An antibody Fv against a Wolbachia leucine-rich repeat protein

The starting design was an antibody Fv modelled against a leucine-rich repeat domain-containing protein from an unclassified Wolbachia, possibly a single domain of it. All structures and outcomes here come from computation, and no affinity was measured. Numbering runs sequentially along each chain.

Target: MLHLNDNKISDEGAKALANGKLTSFTSLNLGKNNISDEGVKELSKLTNLTSLNLSNNNIGDEGVKELSKLTNLTSLNLSFSCIFP

Starting design: VH: DVQLQESGPSLVKPSQTLSLTCSVTGDPENAEFWSWIRKFPGNRLEYMGYVTSSGSAFYNPSLKSRISITRDTSKNQYYLDLNSVTTEDTATYYCANYELEYWGQGTLVTVSA VL: DIVLTQSPATLSVTPGNSVSLSCRASQSVLILLHWYQQKSHESPRLLIKYKRIHDSGIPSRFSGSGSGTDFTLSINSVETEDFGMYFCQQNKTRNFTFGGGTKLEIK

This is the structural model for those sequences.
Amino acid sequence: MLHLNDNKISDEGAKALANGKLTSFTSLNLGKNNISDEGVKELSKLTNLTSLNLSNNNIGDEGVKELSKLTNLTSLNLSFSCIFP
Amino acid sequence: DVQLQESGPSLVKPSQTLSLTCSVTGDPENAEFWSWIRKFPGNRLEYMGYVTSSGSAFYNPSLKSRISITRDTSKNQYYLDLNSVTTEDTATYYCANYELEYWGQGTLVTVSA
Amino acid sequence: DIVLTQSPATLSVTPGNSVSLSCRASQSVLILLHWYQQKSHESPRLLIKYKRIHDSGIPSRFSGSGSGTDFTLSINSVETEDFGMYFCQQNKTRNFTFGGGTKLEIK
């Protein structure tokens, strides 16, 4: 489990994580950051994730659509992250 | 473990205000928003709204300003006020966290003359 | 508001058989569709969140599937403790809505 919650991580930070060598991590906590749909698109490249916490971010419809690509997830937290109309 | 308990009157007369309390115990550190939901006779569930840790609230538009959801964080208590009730407000009332993962046991409130 | 329509209203099954419960949304809710069980005299219990993800402690015989407007809860080999009401719920909008429920009862 990689704990990165409450660190002001942006979409650029999410991109850096997705392009890094995270071969040993299947669990990622990114709660309470500044991630939007662009960041989620980058994170969706981490197809080995089984657990993802994106609570308290700023994710809209396009980000939620990208998360459907993470078919190995058995745990997902989107609390207070989705932009509601 | 988080535990929720509803309390308040079981019988309210028409035109009065229905007032309920949700008491939260356990470890609620990850729960910042609290919801009220009701179940009518016939098993129809209705989301009523939530209150945030800052005291802001969202209300189901169908309740048309009859509803107030408030909190006292020092007591870990959350309150539902529904004014001008009619017999159509007879239901089992639940409190829950925002994600609707943890629910109270429910309290039946009957609105009758 | 997003209307969730559940079918059938009542489903009679012999324990050991498998069933599927339907939930249809009036507009896309993406993956933001969740399933609850409510037994007599109990509070609702979250089973499946985000279309297919089990809540903690939920038996593997429950599974969720679907697409943005058409969702299914499947129960493989129904057990006697599974009888009760089942509701779908969406949180795509702040005004969460529930389906009308499916009563799963013993044949």

VL made most of the contacts. Its CDR-L1 residues L30, I31 and L32 gathered around V64 on a target helix. In CDR-L2, Y50 and I53 lay along the target's strand around L76, while R52 hydrogen-bonded to the preceding loop. From CDR-L3, K92 formed a salt bridge with target D61. On VH, F33 and Y98 rested against target F80, E99 hydrogen-bonded to target S79, and E32 paired with target K32.

The first mutant, VH E32->G + F33->L + E99->G + VL R94->T, was predicted to be severely damaging. No reliable pose emerged. The glycines removed the side chains that had bonded to target K32 and S79, and smaller residues faced target F80 and F84, so several losses may have added up.

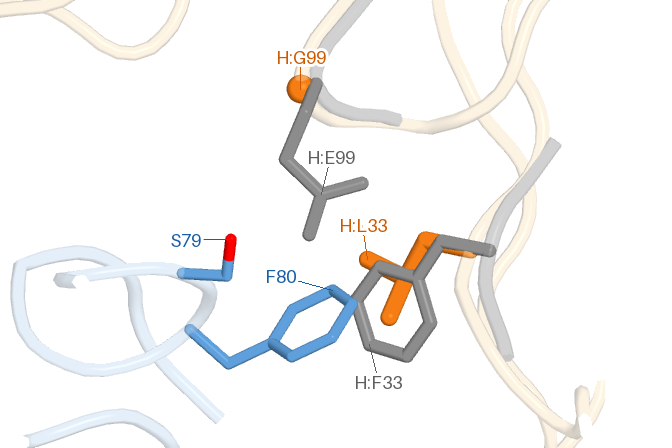
VH F33->L and E99->G beside target S79 and F80, with old side chains gray, new ones orange and target residues blue. The close-ups each come from a single predicted structure, whose polar contacts are dashed; a bond that most other predictions lack is treated as absent in the text.

With VH N30->P + F33->Y + E99->D + VL T93->R, predicted affinity increased. VH Y33 kept an aromatic ring against target F80, and the shorter D99 still hydrogen-bonded to target S79. VH P30 made no lasting contact, and VL R93 only grazed the target. VL L32 picked up target F84 as VL R94 let it go. These contacts did not clearly explain the gain, but all four mutations went forward as the running best.

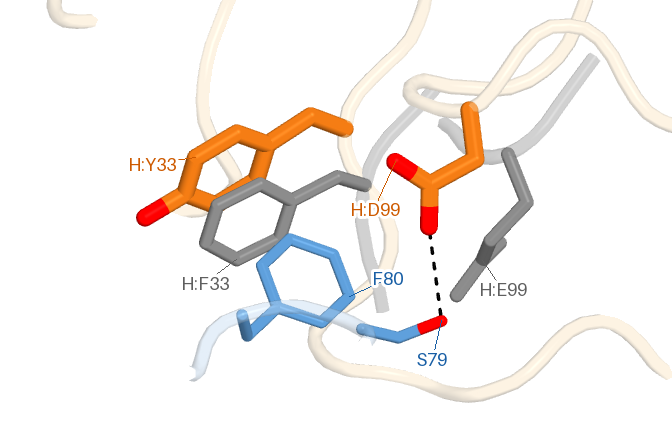
VH E99->D and F33->Y with target S79 and F80.

VL L30->M + L32->I was expected to be a much weaker binder. In CDR-L1, M30 covered the same target helix residues as the leucine, D61, V64 and K65. VL I32 held target V64 but lost F84, which returned to VL R94. So small a change in contacts hardly accounted for the drop, though side-chain shape may matter here.

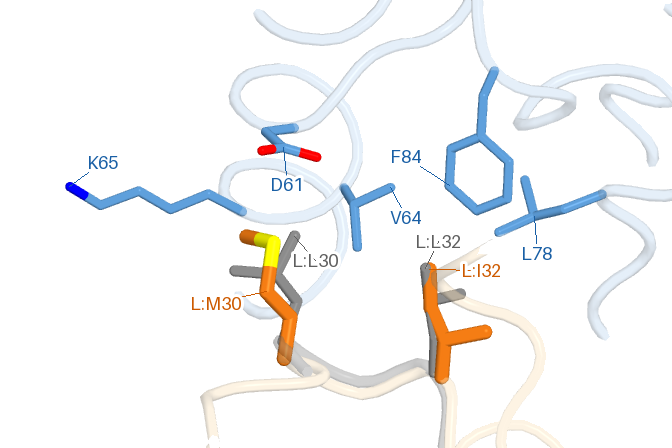
VL L30->M and L32->I with target D61, V64, K65, L78 and F84.

Predicted affinity decreased for VH E32->R + VL L30->F + R93->K. VH E32 had by now only brushed target F80, and its replacement brought a positive charge close to target K32, a plausible source of repulsion. VL F30 kept the leucine's helix contacts, and K93 stayed peripheral.

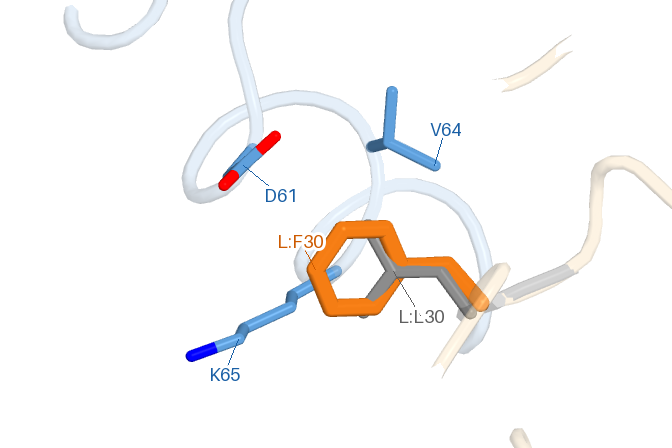
VL L30->F with target D61, V64 and K65.

VL I31->Y + I53->V + K92->V was predicted to diminish binding sharply. The Fv could not be placed with confidence. VL I31 had sat against target V64, where tyrosine may be too bulky, and I53 had covered target L73 through S75. Valine at VL 92 could not preserve the salt bridge to target D61.

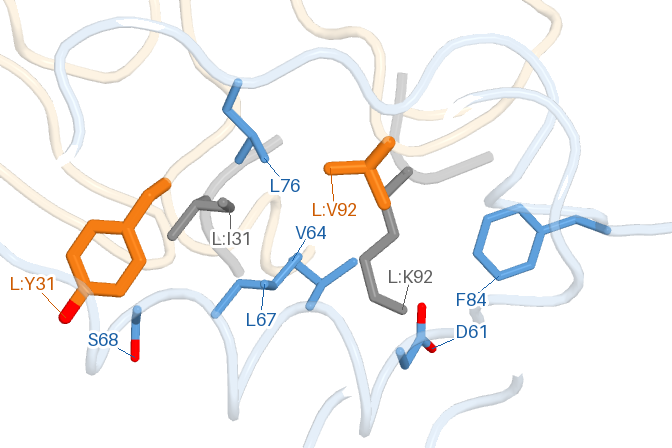
VL I31->Y and K92->V with target D61, V64, L67, S68, L76 and F84.

For VH D99->Q + VL L30->G + K49->W + R52->H, predicted affinity fell steeply. The pose was uncertain, leaving only the old contacts as a guide. Glycine stripped away VL L30's cover of the target helix, and histidine probably lacked R52's reach to the target backbone. The other mutations altered the VH partner of target S79 and put a large framework ring near target L76.

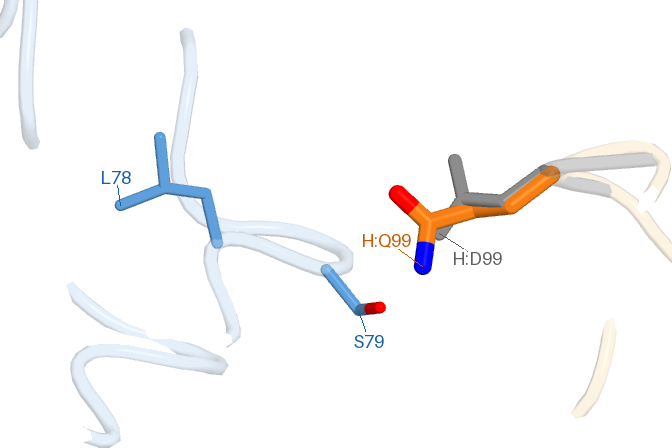
VH D99->Q, laid onto the earlier design's pose, with target L78 and S79.

The combination VH Y33->D + Y98->F + VL L32->N + R93->G was predicted to be highly damaging. It too lacked a trustworthy pose. VH Y33 and Y98 had met target F80, and VL L32 had met target V64 and F84. Aspartate and asparagine would be poor company for those hydrophobic side chains, which may explain the result.

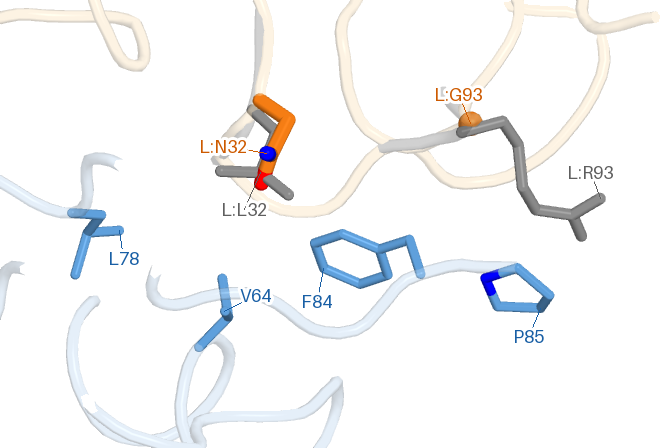
VL L32->N and R93->G, laid onto the earlier design's pose, with target V64, L78, F84 and P85.

VH A31->D + Y33->A + VL N91->S was predicted to be tolerated, with essentially no change. In CDR-H1, D31 traded a glancing touch on target F80 for a salt bridge with target K32, while A33 still contacted F80. VL S91 had no persistent partner. Either the ring at VH 33 was dispensable or the other mutations compensated. The running best stayed as it was.

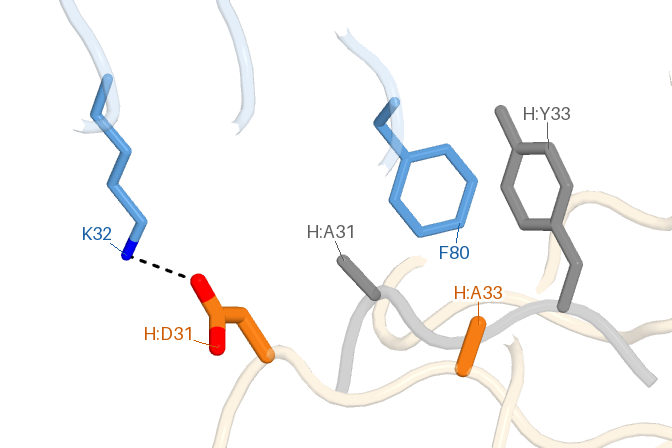
VH Y33->A and A31->D with target K32 and F80.

The pair VL K51->A + N91->S was predicted to boost binding. Neither lysine nor alanine at CDR-L2 position 51 held the target, and serine in CDR-L3, like asparagine, merely skimmed target F84. VL R94 regained its contact with F84, so the benefit may have been indirect. Both mutations joined the running best.

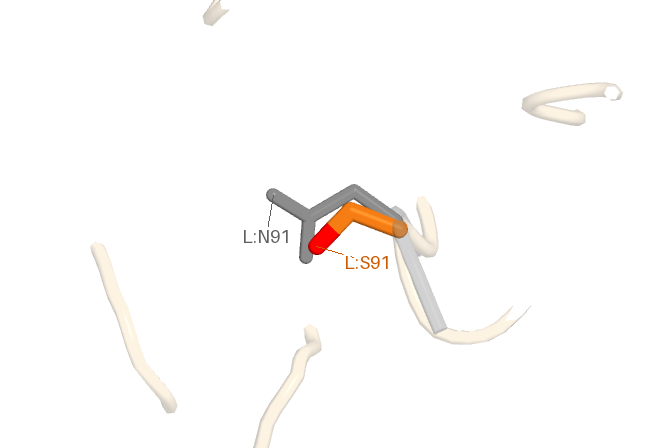
VL N91->S, with no target residue near enough to be drawn.

VL L30->W + I31->L + I53->Y + S91->Q was expected to bind far more weakly. VL L31 stayed on target V64, but W30 exchanged V64 and K65 for F84, and Y53 exchanged target T74 and S75 for L76. VL Y50 lost its contact with target L76 and its backbone hydrogen bond to L78. New bonds appeared, including VL Q91 to the target C82 backbone and VH E29 to target K32, but did not compensate. The larger side chains may have pushed the Fv out of position.

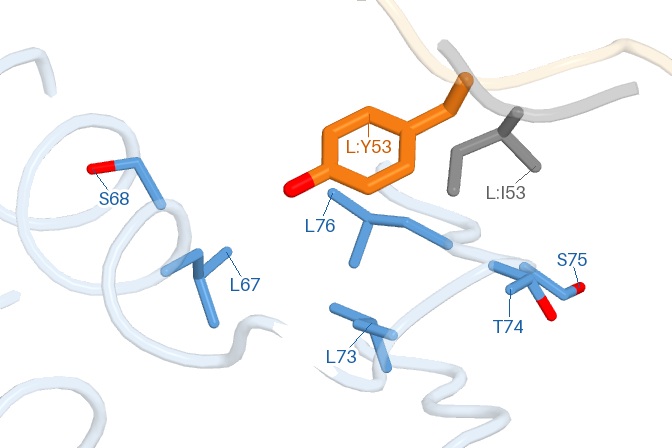
VL I53->Y with target L67, S68, L73, T74, S75 and L76.

VH Y98->H + VL L30->I + I31->M + R52->Y lowered predicted affinity. VL I30 and M31 preserved the helix contacts, while VH H98 kept target F80 but lost F84. The clearest change was at VL 52, where arginine had hydrogen-bonded to the backbone of target L70 and L73 and tyrosine scarcely reached them.

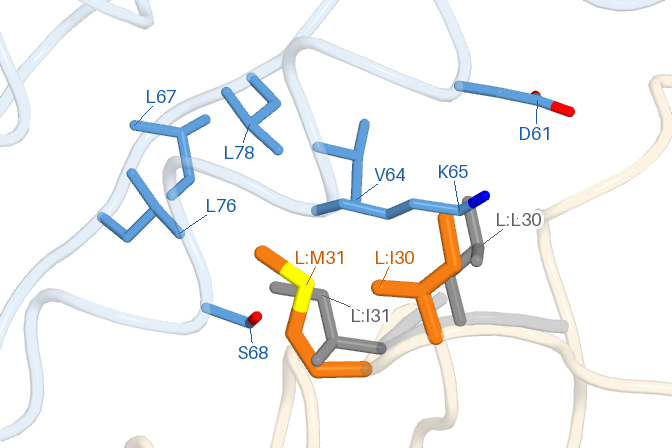
VL L30->I and I31->M with target D61, V64, K65, L67, S68, L76 and L78.

VH S53->D + VL D55->E + F96->P was predicted to be advantageous. These positions, in CDR-H2, CDR-L2 and CDR-L3 respectively, had no consistent target contact before or after, so the interface offered no direct explanation. Loop shape or overall charge could have contributed. All three were carried into the running best.

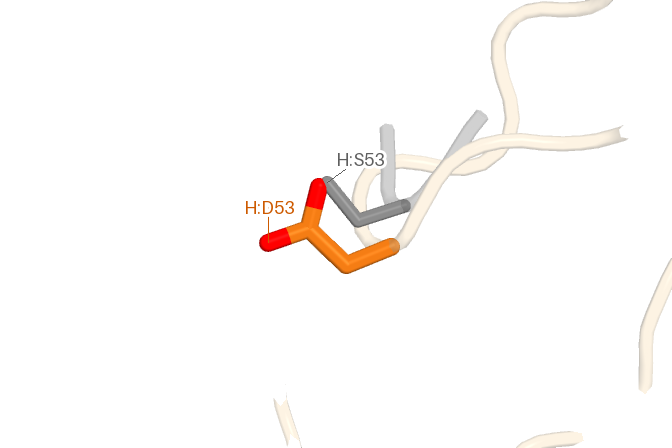
VH S53->D, with no target residue within drawing range.

With VL L30->M + I53->T + S91->D, predicted affinity decreased greatly. No dependable pose was found. Besides replacing the leucine on the target helix, this mutant made the side chain over target L73 through S75 more polar and placed a charge near target F84. Any of these could have been costly.

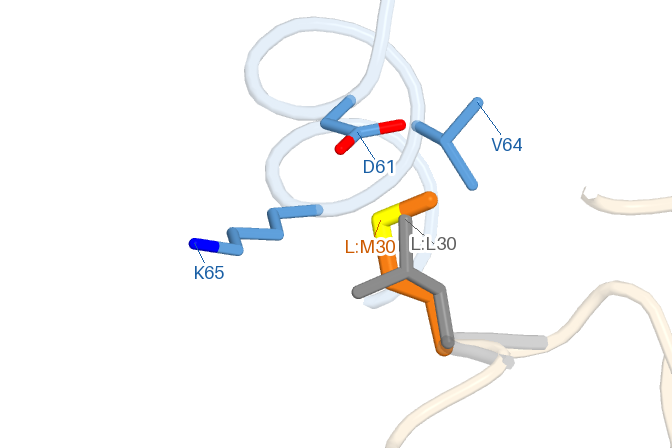
VL L30->M, laid onto the earlier design's pose, with target D61, V64 and K65.

VL L30->M + Y50->A + R93->I was predicted to be a far weaker binder. Its placement was unresolved. VL Y50 had lain against target L76 and L78 and hydrogen-bonded to the L78 backbone, and an alanine side chain could supply neither the surface nor the bond. VL R93 had been marginal, but M30 may have shared the blame.

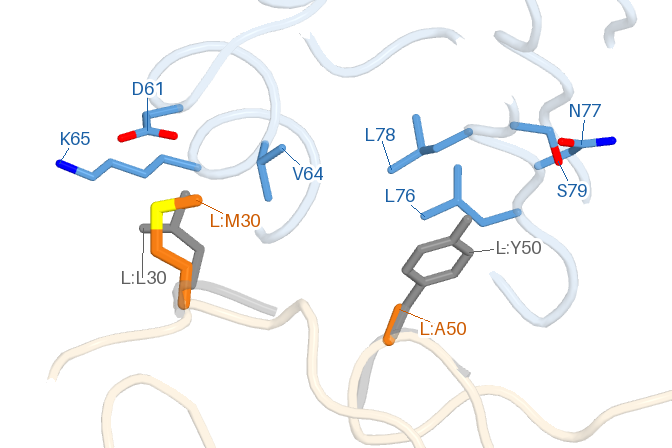
VL L30->M and Y50->A with target D61, V64, K65 and L76 through S79.

A large drop in predicted affinity followed VH D99->N + VL R52->I. In CDR-H3, N99 retained the hydrogen bond to target S79. VL I52, however, lost the arginine's bonds to the target L70 and L73 backbone and its contact with T71. That was the likelier cause, although the lost charge at VH 99 could also have mattered.

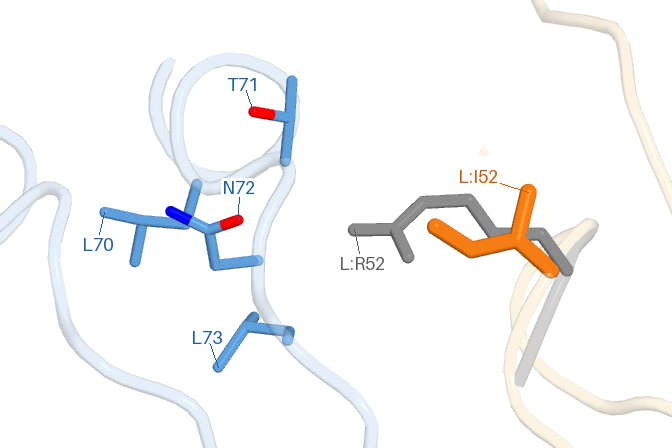
VL R52->I with target L70, T71, N72 and L73.

VH A31->H + E32->D + VL Y50->R was predicted to diminish binding heavily. The model gave no convincing pose. Both VH positions had bordered target F80. Arginine at VL 50 can donate hydrogen bonds, but probably suited target L76 and L78 less well than the aromatic ring did.

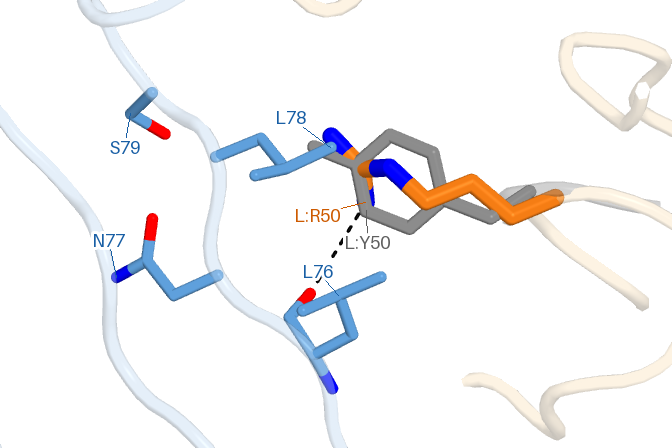
VL Y50->R with target L76, N77, L78 and S79.

The best design overall carried VH N30->P + F33->Y + S53->D + E99->D and VL K51->A + D55->E + N91->S + T93->R + F96->P. It was expected to be a much stronger binder than the start, and its interface was modelled with confidence.

Final design: VH: DVQLQESGPSLVKPSQTLSLTCSVTGDPEPAEYWSWIRKFPGNRLEYMGYVTDSGSAFYNPSLKSRISITRDTSKNQYYLDLNSVTTEDTATYYCANYDLEYWGQGTLVTVSA VL: DIVLTQSPATLSVTPGNSVSLSCRASQSVLILLHWYQQKSHESPRLLIKYARIHESGIPSRFSGSGSGTDFTLSINSVETEDFGMYFCQQSKRRNPTFGGGTKLEIK

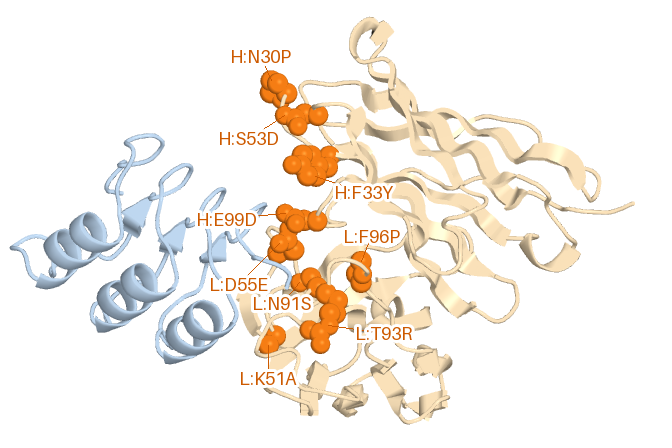
The final complex, with the target pale blue, the binder pale orange and side chains that differ from the start as orange spheres.

For this target, the predictions favored medium-sized aliphatic residues around its V64, namely VL L30, I31 and L32, with VL K92 paired to its D61. Along the target's strand and adjoining loops, they favored a hydrogen-bonding aromatic at VL 50, arginine at VL 52 to bond to the backbone, and isoleucine at VL 53. They also favored VH Y98 against target F80 and aspartate at VH 99 for target S79, while VH 33 accepted tyrosine or, in one combination, alanine.

The predictions argued against bulky rings in CDR-L1, polar residues against the hydrophobic patches, and positive charge near target K32. Every mutant that altered VL 30, 50, 52 or 53 fared worse, although none tested a position alone. The predicted gains came from conservative changes at the VH contacts and from mutations at or beyond the rim of the interface.